The target is a nucleotidyl transferase of the AbiEii/AbiGii toxin family, from Streptomycetaceae.

Target sequence: MALAPGLAHLVETALPVCGRHGLAVAGGLALIAHGFERRPSRHLDLVTFSSTPVGDIGAALAAAYTGAGYEVAPLPGTPLAAHLGVTAPGEAGRTVHVAKQPLTRPPVPVGLGLSAPVPVVALEDCAALKVAAVADRAAVRDLVDVHALTAWFTPGELLTMAVHLDEDLQPRLLADRLDKLVEADDAAYAALGLGGTAVAAVKRWAFDWAQDIRLDLMEGMEHPDELYDL

The binder is a nanobody, starting as: AVQLQASGGGFVQPGGSLRLSCAASGFTFSIVVMGWFRQAPGKEREFVSAIAWNTGVTYYADSVKGRFTISRDNSKNTVYLQMNSLRAEDTATYYCAAAEKLTRYSEGYDYWGQGTQVTVSS

Modelled complex:
Amino acid sequence: MALAPGLAHLVETALPVCGRHGLAVAGGLALIAHGFERRPSRHLDLVTFSSTPVGDIGAALAAAYTGAGYEVAPLPGTPLAAHLGVTAPGEAGRTVHVAKQPLTRPPVPVGLGLSAPVPVVALEDCAALKVAAVADRAAVRDLVDVHALTAWFTPGELLTMAVHLDEDLQPRLLADRLDKLVEADDAAYAALGLGGTAVAAVKRWAFDWAQDIRLDLMEGMEHPDELYDL
Amino acid sequence: AVQLQASGGGFVQPGGSLRLSCAASGFTFSIVVMGWFRQAPGKEREFVSAIAWNTGVTYYADSVKGRFTISRDNSKNTVYLQMNSLRAEDTATYYCAAAEKLTRYSEGYDYWGQGTQVTVSS
């Protein structure tokens, strides 16, 4: 698989830092690497479980990109995430994001036509992270990605994997986020390139999933609490 | 028109090995994944393994992990399934298939080969 040249160089430049700090490609590029159709990625998402502070990892990436001739601008971060604006001469800027993120499976090496195989988050963890992102911030782009993952995973598997990766994820919160996304203006979906039929399909799927989540929660309440009476 | 030709089936004793091949002709740039399904008499067709064509990433059903290995030769438009440590429950007709996106569901595969029979019996 061949990446666009600008993205290819961005990933190539990061590879030595990925080796030193256990970084793996996540997000949209990871889905593309696994063979899912997706809109082109404009930025590089990296995750790690390294004990090294994320600010130090961000500094190592900044040094690598600066040494490769990029203009680098650190962006506001958190104790668990670092962000860089990275601009090649004569090109639009891109962003590189690094986050501390425990994974449930080892990253897989993927041949992307670069000098070495690229460490990519395993498909199960890619899916779990996307479901967790829907629960966290209800972004239309994340729902569209989760719907595409149903070519491989059932909705039940998606929820199970997400809860396994993020123990604090509550299924009712996810159902609430799905309802919010169903109610979102179709224009938000159209901005991602979906036609009206595709938008309707995604929304119907999300509505049905939210209903199934809530029915499963109600079924869990019908029997067990009589032994632990009010 | 994409055509898939599966071969390499046969009779083998438990614990034995076989190697299946699937040669594609008319292969298009839109093909993203090639894979193997199997169907035993009286059972539904089930996913066995897939390979993302351009990246080489492999996927396996839990029932075959560690025993089967999928590989590809892009210069010949061919995928292979090396089946080791075969068991009686692996007895089935094996089908190769191709799709324009990664899926484990047979409904998502657009192109199918004729089956090749694998029989594992003492």

Numbering runs sequentially along each chain, not by an antibody scheme. The target's site includes helical Ala33, His34, Leu123, Ala151, Trp152 and Glu157, strand residue Val110, and loop residues Met1, Gly35 and Phe36. All structures and changes in binding here are computed, not measured. Each trial mutates the working design, the best binder so far, and is judged against it.

Problem 1. In the binder's CDR3, Arg104 forms a salt bridge with target Glu157, and Tyr105 rests against target Ala151. Can we make Arg104 to Lys and Tyr105 to Asp without losing binding?

Solution. No, predicted binding drops sharply, and no reliable pose emerges. Lysine keeps the charge but has less reach, while aspartate gives up the ring; either could matter.

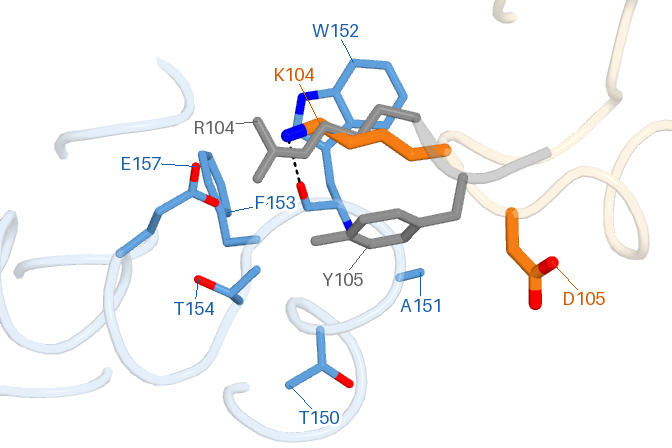
Arg104 to Lys and Tyr105 to Asp near target Ala151 and Glu157, with old side chains gray, new ones orange and target residues blue. Only one of the repeated predictions is pictured each time, with dashes for its possible hydrogen bonds; the discussion ignores those that don't recur across predictions.

Problem 2. Binder Thr103 hydrogen-bonds to the backbone of target Ala151, a residue that binder Tyr105 also touches. How do Thr103 to Glu and Tyr105 to Trp affect the favorability of binding?

Solution. It is predicted to fall steeply. The binder cannot be placed with confidence; perhaps the larger side chains crowd the helix.

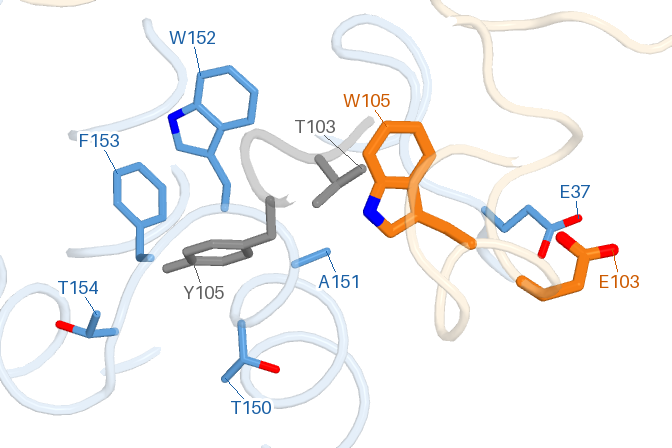
Thr103 to Glu and Tyr105 to Trp, overlaid on the earlier pose beside target Ala151 and Trp152.

Problem 3. In CDR2, Ala52 grazes target His34, while binder Tyr59 hydrogen-bonds to that histidine's backbone and side chain. Are Ala52 to Thr and Tyr59 to Phe predicted to strengthen or weaken binding?

Solution. To weaken it greatly, leaving the pose uncertain. Phenylalanine lacks tyrosine's hydrogen-bonding hydroxyl, a plausible cause, though threonine may contribute.

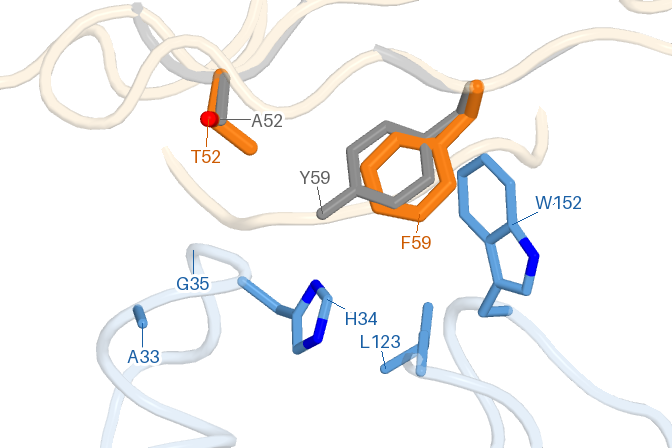
Ala52 to Thr and Tyr59 to Phe, overlaid on the earlier pose beside target His34 and Trp152.

Problem 4. Binder Val32 lies against target Gly35, and binder Tyr105 against target Ala151. Are Val32 to Ile and Tyr105 to Phe likely to reinforce the interaction?

Solution. No, they likely undermine it severely. No dependable pose results, and the old contacts do not explain why such mild mutations cost so much.

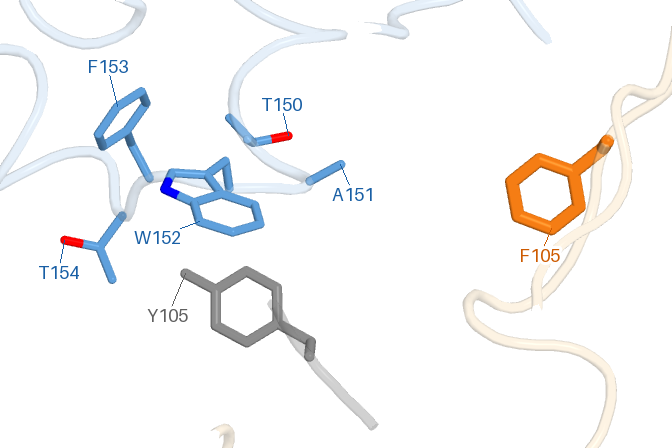
Tyr105 to Phe, overlaid on the earlier pose beside target Ala151 and Thr154.

Problem 5. Binder Arg104 touches target Trp152 and Glu157, and binder Tyr105 meets target Ala151. With Arg104 to Gln and Tyr105 to Leu, would the complex be more or less stable?

Solution. Much less stable, by prediction, with no clear placement. Losing the salt bridge, the aromatic ring or both may be responsible.

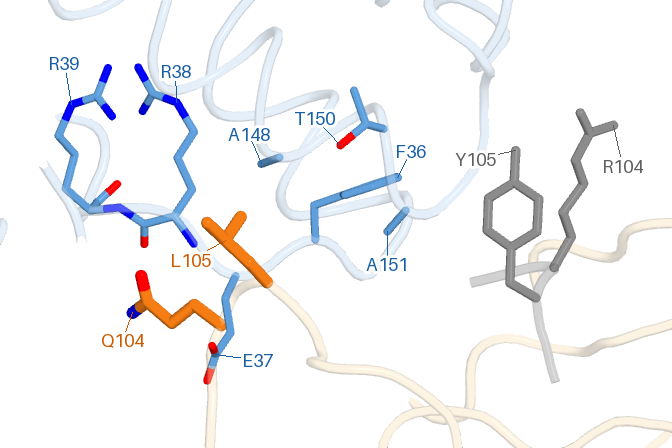
Arg104 to Gln and Tyr105 to Leu, overlaid on the earlier pose with target Phe36, Arg38 and Ala151.

Problem 6. Binder Asn54 and Leu102 make backbone hydrogen bonds with target Met1 and Gly35, respectively; the leucine also contacts target Phe36 and Trp152. Suppose Asn54 to Arg and Leu102 to Gly are introduced. What happens to binding?

Solution. It probably weakens greatly. The new contacts are uncertain, but glycine leaves no side chain to meet the two rings and may loosen the loop.

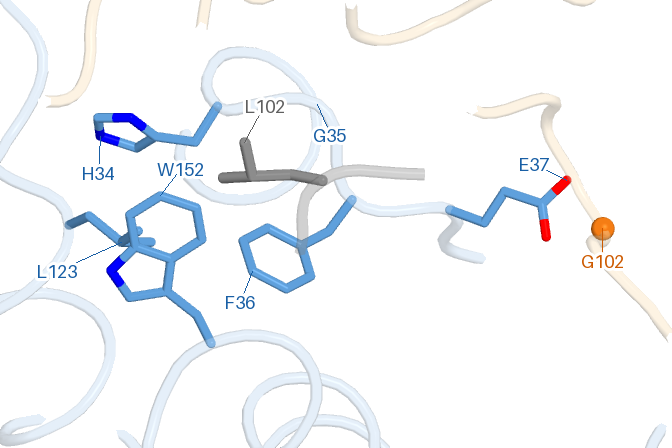
Leu102 to Gly, overlaid on the earlier pose beside target Gly35, Phe36 and Trp152.

Problem 7. Binder Ala52 and Lys101 only brush target His34 and Gly35, respectively. Can we make Ala52 to Asn and Lys101 to Asn without sacrificing binding?

Solution. No, binding likely drops a long way, and no convincing pose appears. Such faint original contacts offer little explanation.

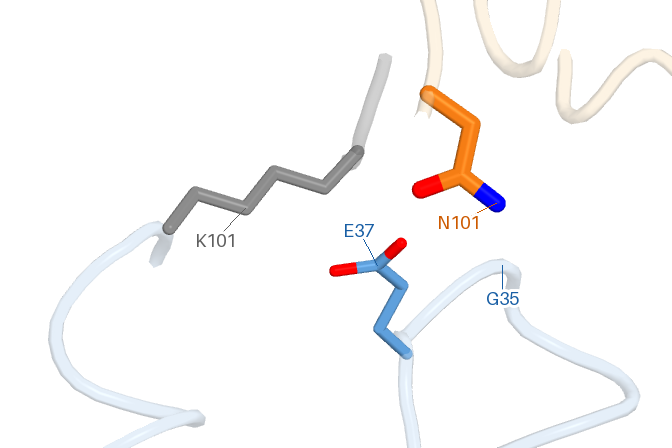
Lys101 to Asn, overlaid on the earlier pose beside target Gly35 and Glu37.

Problem 8. Binder Thr103 and Tyr105 both touch target Ala151. What do Thr103 to Asn and Tyr105 to Leu do to the favorability of binding?

Solution. It goes far down in the prediction, and the pose is unresolved. Asparagine may miss threonine's hydrogen bond, or leucine may substitute poorly for a flat ring.

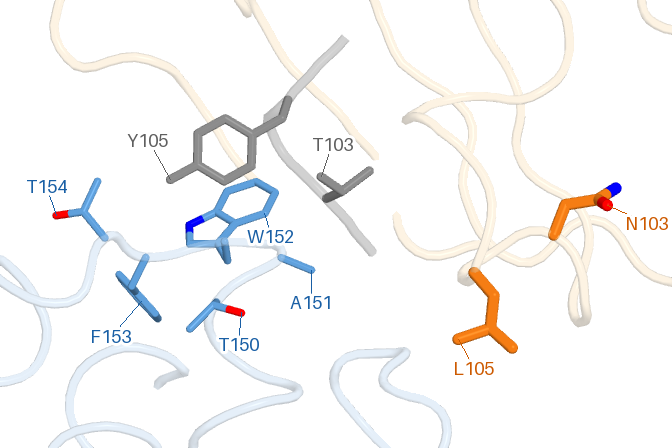
Thr103 to Asn and Tyr105 to Leu, overlaid on the earlier pose beside target Ala151 and Trp152.

Problem 9. Binder Asn54 contacts target Met1, and binder Tyr59 meets target His34, Leu123 and Trp152. Should Asn54 to His and Tyr59 to Phe strengthen or weaken binding?

Solution. They are predicted to weaken it severely, without a trustworthy pose. This second loss involving phenylalanine at 59 suggests the hydroxyl matters, although neither trial isolates it.

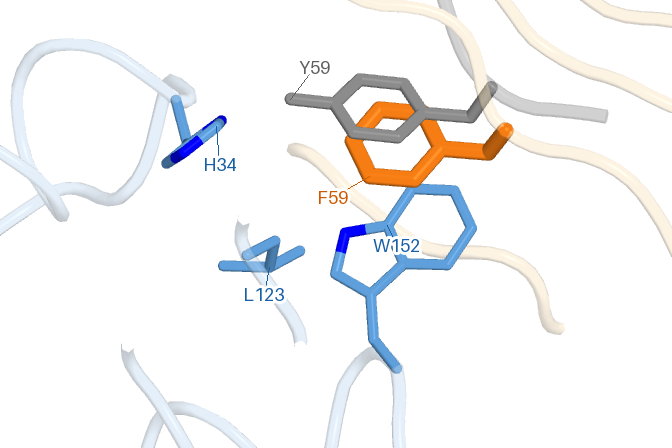
Tyr59 to Phe beside target His34, Leu123 and Trp152.

Problem 10. Binder Lys101 skims target Gly35, while binder Leu102 bonds to that glycine's backbone and leans on target Phe36 and Trp152. Are Lys101 to Gly and Leu102 to Asn likely to reinforce the interaction?

Solution. Yes, it is likely reinforced, and both mutations enter the working design. Gly101 makes no lasting contact. Asn102 still touches both rings and trades the Gly35 bond for hydrogen bonds to target Trp152 and the His34 backbone. These may outweigh binder Thr55 losing its hold on target Ala33, though glycine could also help the loop settle.

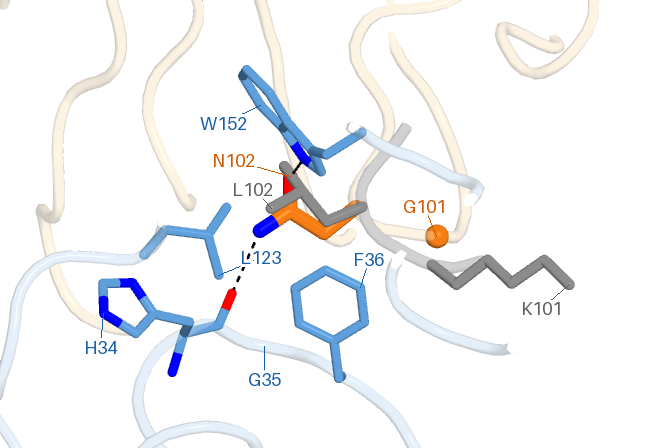
Lys101 to Gly and Leu102 to Asn beside target His34, Phe36 and Trp152.

Problem 11. Binder Asn54 contacts target Met1, and binder Tyr105 now touches target Ala151 and Trp152 and hydrogen-bonds to the Thr154 backbone. Would Asn54 to His and Tyr105 to His make the complex more or less stable?

Solution. Less stable, as modelled. His54 keeps the Met1 contacts. His105 still touches target Ala151 and bonds to the Thr150 and Ala151 backbones, but leaves Trp152 and Thr154. Binder Arg104 also loses its bond to the Trp152 backbone, so a looser grip around that tryptophan may explain the decline.

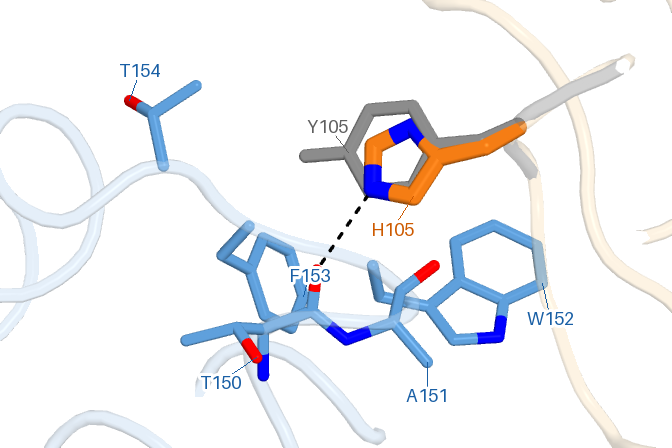
Tyr105 to His beside target Thr150, Ala151, Trp152 and Thr154.

Problem 12. Binder Val57 sits against target Val110, and binder Asn102 hydrogen-bonds to target His34 and Trp152. Suppose Val57 to Ser and Asn102 to Leu go in. What becomes of binding?

Solution. It probably becomes far weaker, with no settled pose. Leucine's side chain cannot make asparagine's hydrogen bonds, and serine offers less nonpolar surface; both may count.

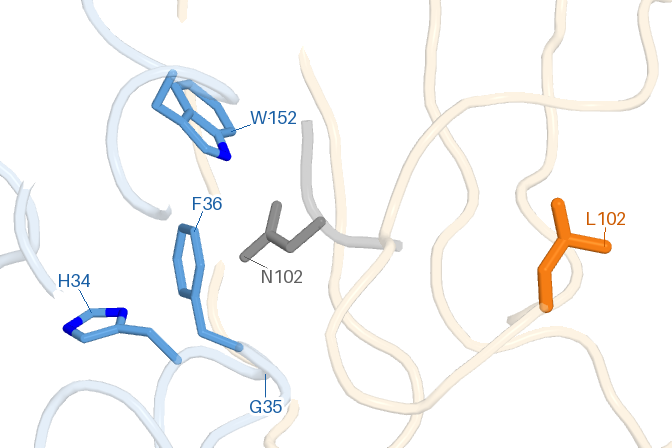
Asn102 to Leu, overlaid on the earlier pose beside target His34, Phe36 and Trp152.

Problem 13. Binder Ala52 now lacks a consistent target contact, while binder Asn54 touches target Met1 and bonds to its backbone. Can we make Ala52 to Val and Asn54 to Leu without losing binding?

Solution. Yes, binding is expected to improve, and both join the working design. Val52 reaches target His34, and Leu54 keeps both Met1 contacts. Binder Thr55 regains its packing and hydrogen bond with target Ala33 while releasing Val110 and Gly111. Valine may fill a gap and leucine may suit the nonpolar methionine, but their shares cannot be separated.

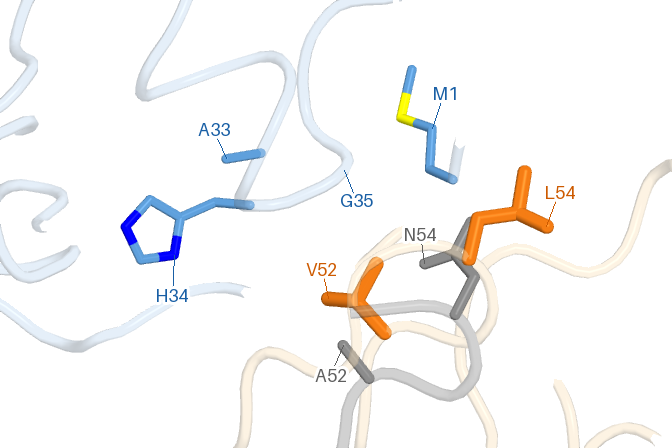
Ala52 to Val and Asn54 to Leu beside target Met1, Ala33 and His34.

Problem 14. Binder Leu54 holds target Met1, and binder Asn102 bonds to target His34 and Trp152. How do Leu54 to Asn and Asn102 to Leu affect the favorability of binding?

Solution. Computed favorability falls sharply, and the pose shifts. Asn54 only grazes target Met1 and Gly111. Leu102 touches Phe36 and Trp152 and bonds to the Gly35 backbone instead. Binder Tyr59 loses its bond to the target's His34 backbone, and binder Tyr105 leaves target Trp152. Either replaced residue may therefore help position the wider interface.

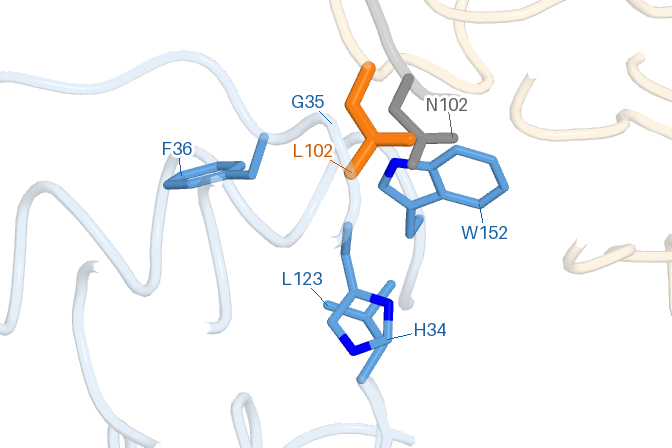
Asn102 to Leu beside target His34, Gly35, Phe36 and Trp152.

The best design comes from trial 13 and carries Ala52 to Val, Asn54 to Leu, Lys101 to Gly and Leu102 to Asn. Its interface is confidently modelled, and its predicted binding is far better than at the start.

Final sequence: AVQLQASGGGFVQPGGSLRLSCAASGFTFSIVVMGWFRQAPGKEREFVSAIVWLTGVTYYADSVKGRFTISRDNSKNTVYLQMNSLRAEDTATYYCAAAEGNTRYSEGYDYWGQGTQVTVSS

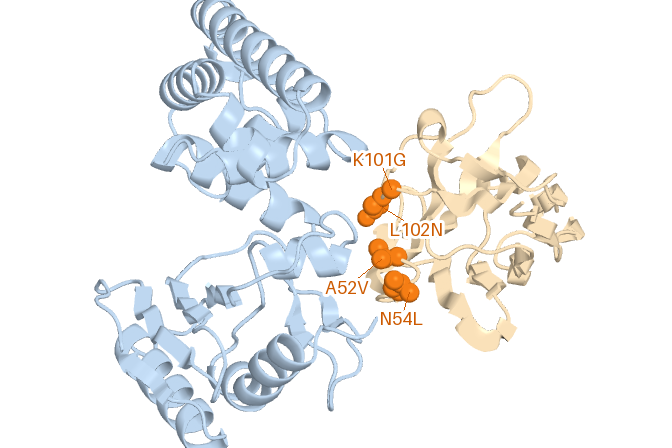
The whole final complex, with the target pale blue, the binder pale orange and side chains that differ from the start as orange spheres.

The predictions favor a binder that surrounds target His34 and Trp152 with both packing and hydrogen bonds, supplied by binder Tyr59 and Asn102, the latter alongside Gly101. They favor nonpolar side chains at binder positions 52 and 54, facing target His34 and Met1. The binder's Val32, Phe47 and Val57 add packing, its Thr55 and Thr103 bond to target backbone, and its Arg104 pairs with target Glu157.

They argue against removing the hydroxyl of binder Tyr59, returning 102 to leucine, or disturbing binder Thr103, Arg104 and Tyr105. Because every trial pairs two mutations, each preference for a single position remains an inference.